Mutating an antibody Fv against a DUF1858 protein

The starting design is an antibody Fv that sits against helices and adjoining loops of a DUF1858 domain-containing protein from Hyphomicrobiales. All structures and binding outcomes here come from computation rather than experiment.

Target sequence: MGKQTITLETPMDVVMSRHPEVLPVLLALRIHCVGCPLSAFHSVSDAALEHSRDPEEFHASLMSAIAAAGSR

Starting design: VH: QVQLVQSGAEVKKPGSSVKVSCKASGYTFNDHMIEWVRQAPGQGLEWMGLIMPIYGVTDYNQRFKGRVTITADESTSTAYMELSSLRSEDTAVYYCARTSPDLGDSLDLWGQGTLVTVSS VL: DIVMTQTPLSLSVTPGQPASISCRSSQSLLLHGGVNALHWYLQKPGQSPQLLIYEASNRASGVPDRFSGSGSGTDFTLKISRVEAEDVGVYYCMQATHNPVTFGQGTKLEIK

Backbone model:
């Protein structure tokens, strides 16, 4: 159940607040939602597309970080 | 004593693969990303991709997607870059470099470089 | 891809004289919070690149204060107030705001 904690439709501000471990991933992938007032209106999919990334690949990267943090 | 030490030079035939290692010492491996940059003889720098060892997250320059694989072994503090289906145009010095979050994710520490020569 | 254009591509400087290198990006590098992910590197002959300036204007540790960086958005400048023999090499700007990371073509600095 914990593996699918976010979806392509989850707002980015919710992703960042629930899973602060994704913040370094966002910076590494150059996803510029950190500190952005519009992050409440952009889903995971929206953030990927705005940055010319495949939404499924971006989601997988977020889930890798969430999984690694959970196993610690 | 903070350093990145890369594996030695390689000579490869077209169509083969090369795997370059990058061993980190003197710092906490999981606190930094490793990025790979290459430089063809007499040419500029070209970014290939990165890895975040702590999360296993990778990102690749789309020009190399499908041919490049970047991995890390946390237990040995070593990153690897494998480039497959080699062509003569892949002859270059391959660098690994550390990303420092405190320095704006700049590349503040570079390996010595690994010359890969691809020739028939 | 973001194109990074350096000018000049080659620079020959008398020791003790100033030098200036321009780097222009095809899109703004400015992030929220006022930061530009624009970094400068020096590759001395036969060596790996080394970080000089990060985030447009901050000197890396151990970099002499004769090096300075400035600019924001699309136009950036690296200045050397008094060129010394050890400054010989190729200077690269790098943008890390946009994927993929891209470098300028390099500016070769020589002593005349």
């Amino acid at each position: 159940m914990g593996k699918q904690t976010i979806t392509l439709e989850t707002p980015m501000d919710v992703v960042m607040s629930r899973h602060p471990e994704v913040l370094p991933v966002l910076l590494a992938l150059r996803i510029h939602c950190v500190g952005c007032p519009l992050s409440a209106f952009h889903s995971v999919s929206d953030a990927a597309l705005e940055h010319s990334r495949d939404p499924e690949e971006f989601h997988a990267s977020l889930m890798s970080a969430i999984a690694a943090a959970g196993s610690r | 004593q903070v350093q990145l030490v890369q594996s030695g030079a390689e000579v490869k035939k077209p169509g083969s693969s090369v795997k370059v290692s990058c061993k980190a010492s003197g710092y906490t491996f999981n606190d930094h990303m490793i990025e790979w940059v290459r430089q063809a003889p007499g040419q500029g720098l070209e970014w290939m991709g990165l890895i975040m060892p702590i999360y296993g997250v990778t990102d690749y320059n789309q020009r190399f997607k499908g041919r490049v694989t970047i991995t890390a072994d946390e237990s040995t503090s070593t990153a690897y870059m494998e480039l497959s289906s080699l062509r003569s145009e892949d002859t270059a010095v391959y660098y690994c470099a550390r990303t420092s979050p405190d320095l704006g994710d700049s590349l503040d520490l570079w390996g010595q470089g690994t010359l890969v020569t691809v020739s028939s | 891809d973001i194109v990074m254009t350096q000018t000049p591509l080659s620079l020959s400087v008398t020791p003790g004289q100033p030098a200036s290198i321009s780097c222009r990006s095809s899109q703004s590098l400015l992030l929220h919070g006022g930061v530009n992910a624009l970094h400068w590197y020096l590759q001395k002959p036969g060596q790996s690149p080394q970080l000089l300036i990060y985030e447009a204007s901050n000197r890396a540790s151990g970099v002499p204060d004769r090096f300075s960086g400035s600019g924001s958005g699309t136009d950036f400048t690296l200045k050397i107030s008094r060129v010394e023999a050890e400054d010989v090499g190729v200077y690269y700007c790098m943008q890390a705001t946009h994927n993929p990371v891209t470098f300028g073509q390099g500016t070769k600095l020589e002593i005349k």

Residues are numbered sequentially along each chain, not by an antibody scheme. Heavy-chain CDR-H2 covers a largely nonpolar helical patch around target V25, A28 and A65. Heavy-chain E35 and D59 form salt bridges with target R30 and R53, respectively, while light-chain CDR-L3 meets target R30, H32 and R53. Each mutant is compared with the parent sequence, meaning the best design so far.

1. Q: Heavy-chain D59, in CDR-H2, lies against target L29 and pairs with R53. What does D59Y do?

A: It brings a large predicted loss, with no reliable binding pose. Trading a carboxylate for a bulky neutral ring removes the charge pairing and may crowd the site.

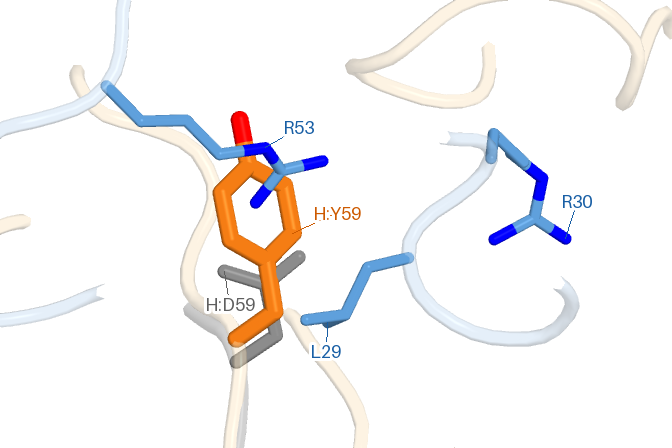
Heavy-chain D59Y, with the old side chain gray, the new one orange, and target L29, R30 and R53 blue. In every panel, a dashed line is a polar contact in that particular model; some don't hold up in repeat predictions, and the text doesn't count them.

2. Q: Heavy-chain Y55, also in CDR-H2, rests on target V25, A65 and A68. How does Y55L fare?

A: The mutant is a poorer predicted binder and cannot be placed with confidence. Hydrophobic character alone seems insufficient here, and branched leucine may fit the helical surface badly.

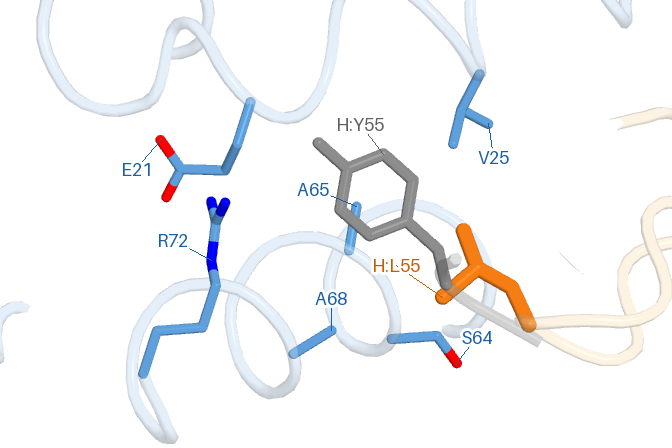
Heavy-chain Y55L with target V25, A65 and A68.

3. Q: Heavy-chain V57, in CDR-H2, touches target V25 and S61. What follows from V57K?

A: The calculation strongly disfavors it and leaves the pose uncertain. A long, charged side chain probably suits this compact, partly nonpolar site poorly.

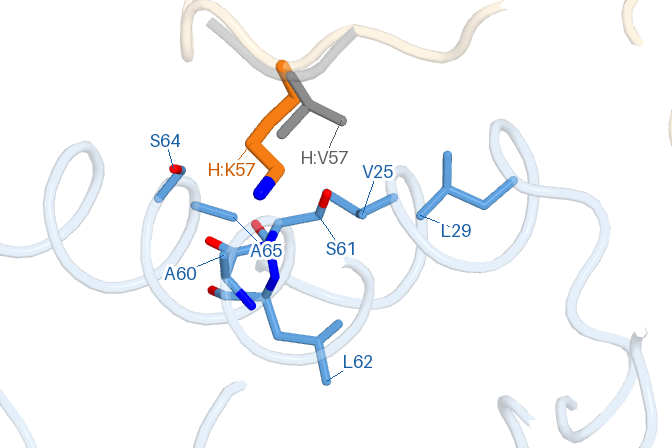
Heavy-chain V57K, overlaid on the parent's pose, with target V25, L29 and S61.

4. Q: Heavy-chain M52, in CDR-H2, spans target P24, V25 and A28. What happens with M52Y?

A: The modelled interface deteriorates. Tyrosine keeps P24 and A28 but loses V25. Heavy-chain Y55 and V57 pick up target P24 and L29, respectively, while heavy-chain K65 loses its salt bridge to target E57. Flexible methionine may follow the helix better than a rigid ring.

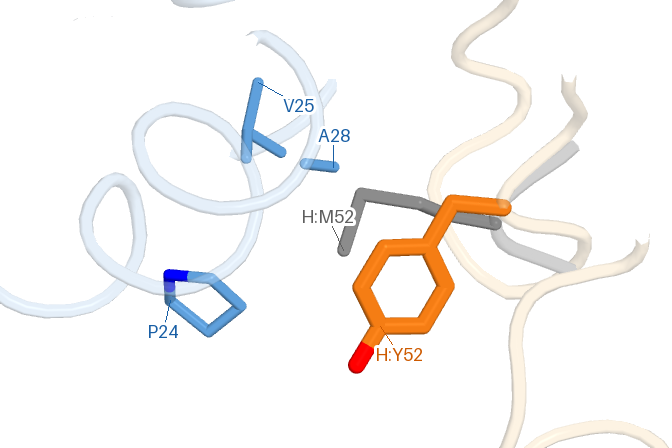
Heavy-chain M52Y with target P24, V25 and A28.

5. Q: Target R53 forms a salt bridge with heavy-chain D59 and a hydrogen bond with light-chain N99 in CDR-L3. What do heavy-chain D59K and light-chain N99D do together?

A: The pair is computed to be highly unfavorable, and no dependable pose emerges. Lysine may repel R53 without the new aspartate compensating, though the two effects cannot be separated.

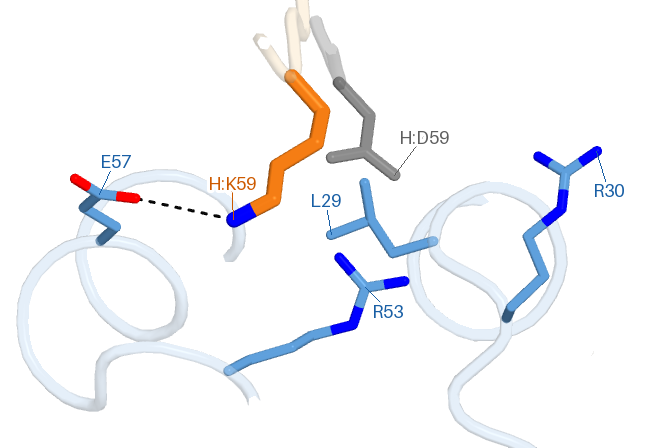
Heavy-chain D59K with target L29, R30, R53 and E57.

6. Q: How does heavy-chain V57F change things where valine meets target V25 and S61?

A: This mutant is a much poorer predicted binder, with an unresolved pose. Phenylalanine is nonpolar like valine, so its bulk is the likely difficulty.

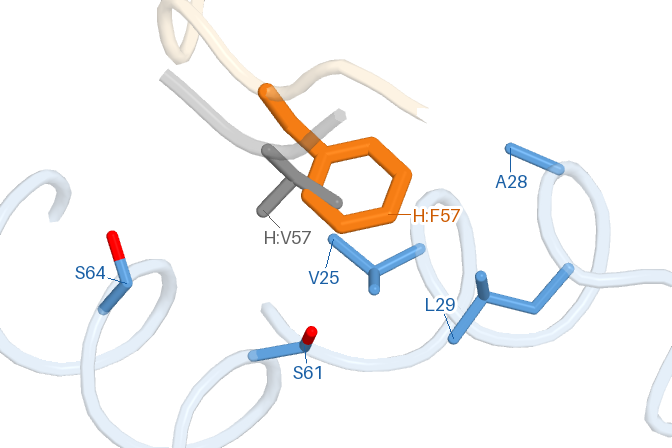
Heavy-chain V57F with target V25, L29 and S61.

7. Q: Heavy-chain M33, in CDR-H1, sits against target A28. What is the effect of M33N?

A: The modelled interface improves, and M33N joins the parent sequence. The shorter, polar asparagine only grazes A28, so the contacts do not explain the gain.

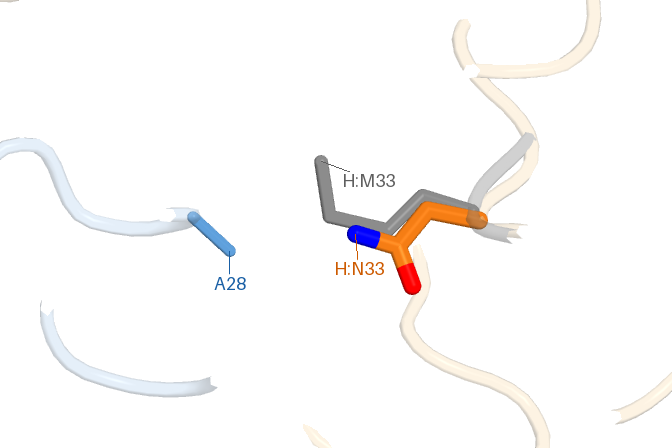
Heavy-chain M33N with target A28.

8. Q: In heavy-chain CDR-H2, I54 now touches target R72, and Y55 covers target V25, A65 and A68. How do I54Y and Y55W fare together?

A: The predicted loss is large. Y54 adds a backbone hydrogen bond to target R72. W55 leaves A68, reaches target E21 and P24, and makes a backbone hydrogen bond to S64, as does heavy-chain G56. Heavy-chain M52 trades target P24 for L29. The two larger side chains may shift the loop out of a better fit despite the added contacts.

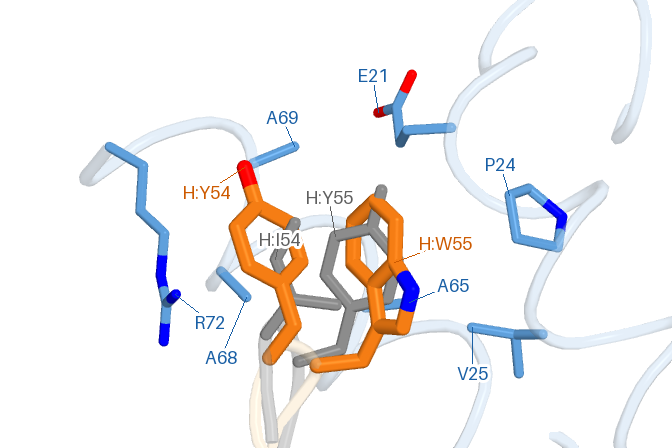
Heavy-chain I54Y and Y55W with target E21, P24, V25, A65 and R72.

9. Q: Heavy-chain D59 still contacts target L29 and R53. What happens when D59N removes its charge?

A: Predicted binding is about the same, and the parent sequence keeps aspartate. Asparagine retains L29 and hydrogen-bonds to R53 and the target A28 backbone. Light-chain N99 loses its hydrogen bond to R53 but gains contact with target R30. Compact polarity therefore seems to matter more at heavy-chain 59 than negative charge itself.

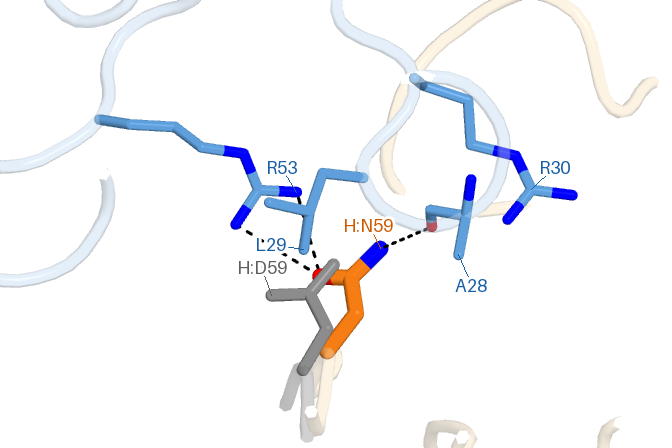
Heavy-chain D59N with target A28, L29, R30 and R53.

10. Q: Heavy-chain Y55 lies on target V25, A65 and A68, and light-chain L31, in CDR-L1, lies on target H32. What comes of heavy-chain Y55A with light-chain L31F?

A: The combination is disfavored by the calculation. Alanine keeps only A65 of those three and gains a backbone hydrogen bond to target S64. Phenylalanine still meets target H32, while light-chain H32 loses target G35. Reduced packing may contribute, but neither mutation is tested alone.

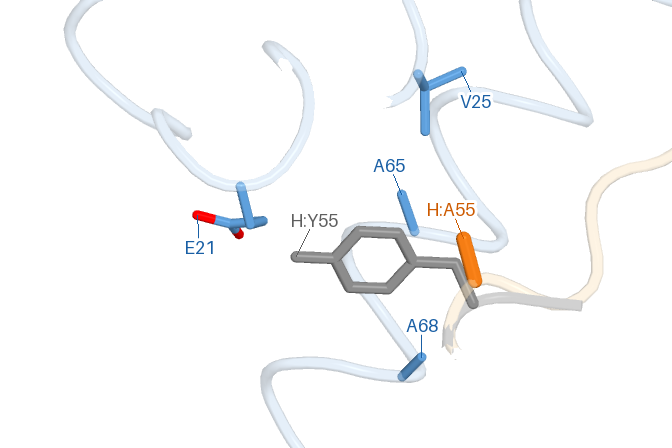
Heavy-chain Y55A with target V25, A65 and A68.

11. Q: Heavy-chain V57 contacts target V25 and S61, and light-chain A96, in CDR-L3, has a backbone hydrogen bond to target R30. What do heavy-chain V57E and light-chain A96E do?

A: The modelled interface deteriorates sharply, leaving no trustworthy pose. Burying a charge at heavy-chain 57 is a plausible cause, consistent with V57K, although A96E may contribute.

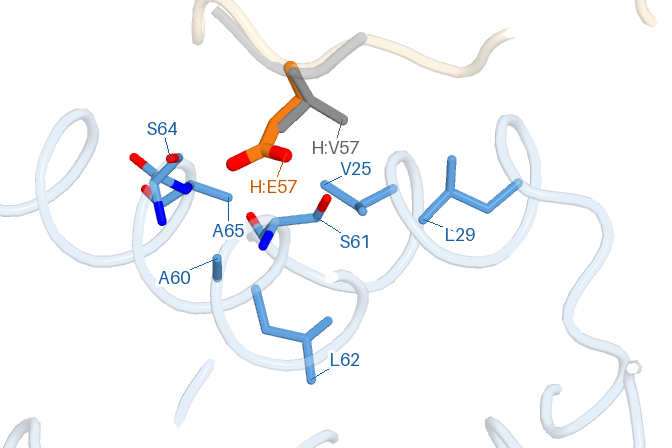
Heavy-chain V57E, overlaid on the parent's pose, with target V25, L29 and S61.

12. Q: Light-chain T97, in CDR-L3, makes a backbone hydrogen bond to target H32. How does T97L fare?

A: It gives a predicted gain and is carried forward. The backbone bond persists, while light-chain N99 exchanges its hydrogen bond to target R53 for bonds to R30 and the A28 backbone, also resting against R30. Light-chain H32 loses target C36. The benefit may be indirect, through a better seating of CDR-L3.

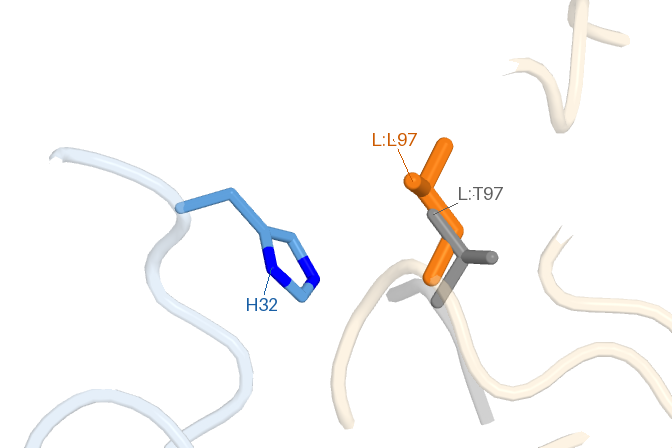
Light-chain T97L with target H32.

13. Q: Light-chain L97 now bonds to target H32, and light-chain N99 to target A28 and R30. What follows from L97Q with N99W?

A: The result is a much poorer predicted binder whose pose is uncertain. Tryptophan probably cannot reproduce the small amide's hydrogen bonds, but the role of L97Q is not isolated.

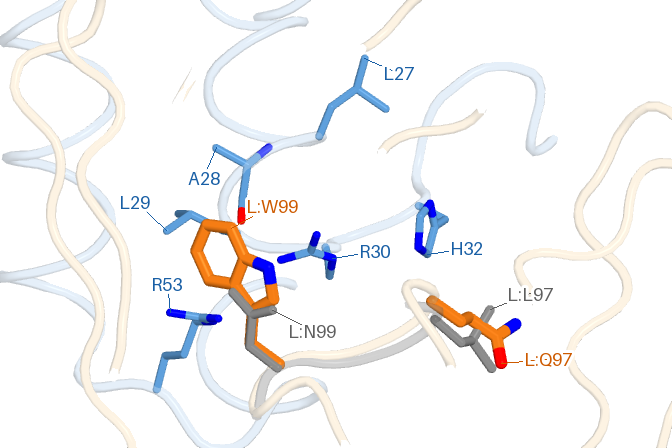
Light-chain L97Q and N99W, overlaid on the parent's pose, with target A28, R30, H32 and R53.

14. Q: Heavy-chain V57L adds one carbon where valine touches target V25 and S61. What is the result?

A: It is computed to be unfavorable. Leucine keeps both contacts, and light-chain H32 regains target C36, so lost contacts are not the explanation. Together with the other mutations here, this suggests a site closely matched to valine's size and shape.

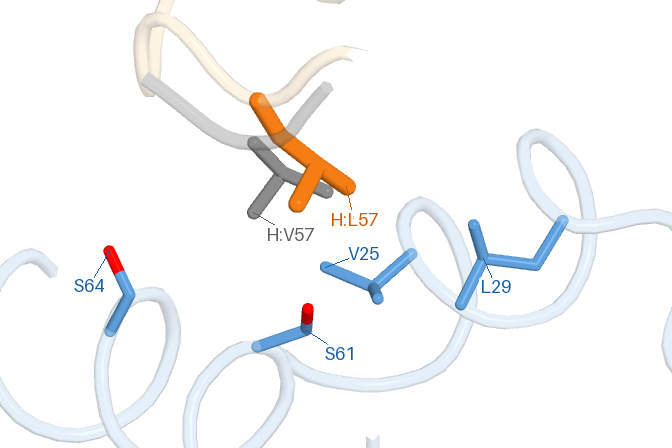
Heavy-chain V57L with target V25, L29, S61 and S64.

15. Q: Heavy-chain Y55 covers target V25, A65 and A68, while light-chain H98, in CDR-L3, only brushes target R30 and H51. What happens with heavy-chain Y55N plus light-chain H98E?

A: The mutant is a better predicted binder, and both mutations enter the parent sequence. N55 touches just A65, and E98 scarcely reaches R30. Glutamate may attract that arginine at a distance, or asparagine may suit the CDR-H2 loop's shape, but the contacts do not settle which mutation helps.

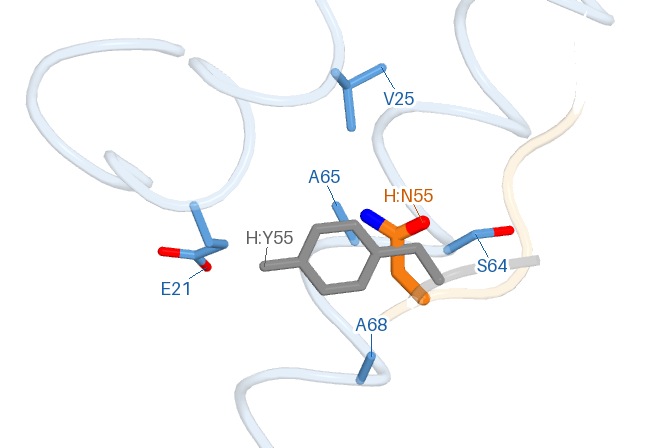
Heavy-chain Y55N with target V25, S64, A65 and A68.

16. Q: Light-chain H32, in CDR-L1, now has only a marginal contact with target H32. What does light-chain H32Y do?

A: The calculation shows no clear preference, so histidine stays. Tyrosine reaches target G35, C36 and P37, but target R72 loses its backbone hydrogen bond with heavy-chain I54 and its salt bridge with heavy-chain E74. These changes may cancel.

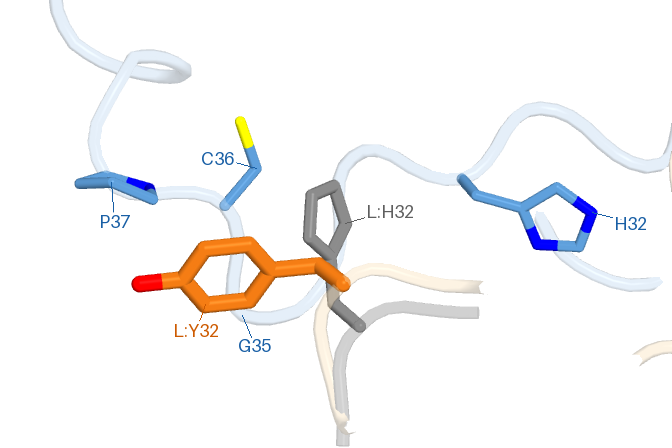
Light-chain H32Y with target H32, G35, C36 and P37.

17. Q: Light-chain A96 now makes its backbone hydrogen bond to target H32. How does A96D fare?

A: It is computed to be roughly neutral and is not kept. Aspartate moves the backbone bond to target R30 and lies against it, while light-chain L97 adds packing with target H32. No new salt bridge appears, which may be why the charge adds little.

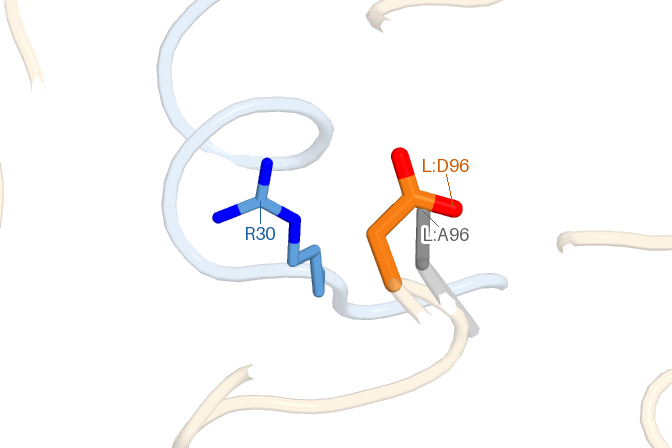
Light-chain A96D with target R30.

The best design overall carries heavy-chain M33N and Y55N with light-chain T97L and H98E. It is a far better predicted binder than the start, with a confidently modelled interface.

Final design: VH: QVQLVQSGAEVKKPGSSVKVSCKASGYTFNDHNIEWVRQAPGQGLEWMGLIMPINGVTDYNQRFKGRVTITADESTSTAYMELSSLRSEDTAVYYCARTSPDLGDSLDLWGQGTLVTVSS VL: DIVMTQTPLSLSVTPGQPASISCRSSQSLLLHGGVNALHWYLQKPGQSPQLLIYEASNRASGVPDRFSGSGSGTDFTLKISRVEAEDVGVYYCMQALENPVTFGQGTKLEIK

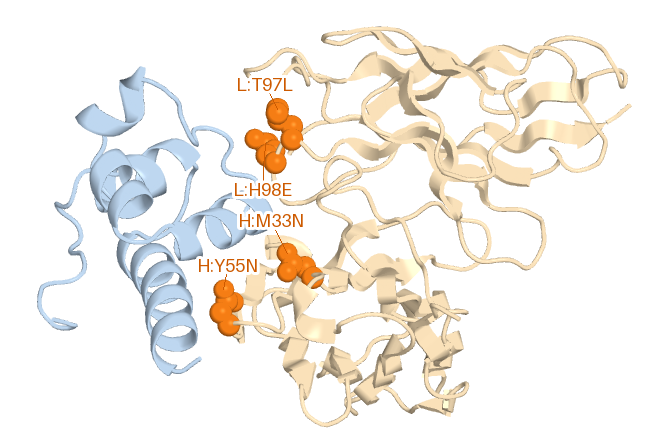
The final complex, with the target pale blue, the binder pale orange, and side chains that differ from the start as orange spheres.

Against this target, the predictions favor modestly sized nonpolar side chains on the helical patch. Heavy-chain L50, M52 and V57 together cover target P24, V25, A28 and S61, with methionine preferred to tyrosine at 52 and valine to every replacement tried at 57. Asparagine is favored at heavy-chain 33, and at heavy-chain 55 when accompanied by light-chain E98.

Around the target's arginines, the predictions favor acidic or small polar partners: heavy-chain E35 and light-chain N99 for R30, aspartate or asparagine at heavy-chain 59 for R53, and heavy-chain E74 for R72. Light-chain 96 and 97 hold target H32 through backbone hydrogen bonds, with leucine preferred to threonine at 97.

The calculations disfavor bulk or charge at heavy-chain 57 and tyrosine at heavy-chain 59. They also disfavor the double mutants containing heavy-chain K59, light-chain W99, or larger rings at both heavy-chain 54 and 55. Extra contacts alone do not ensure a predicted gain.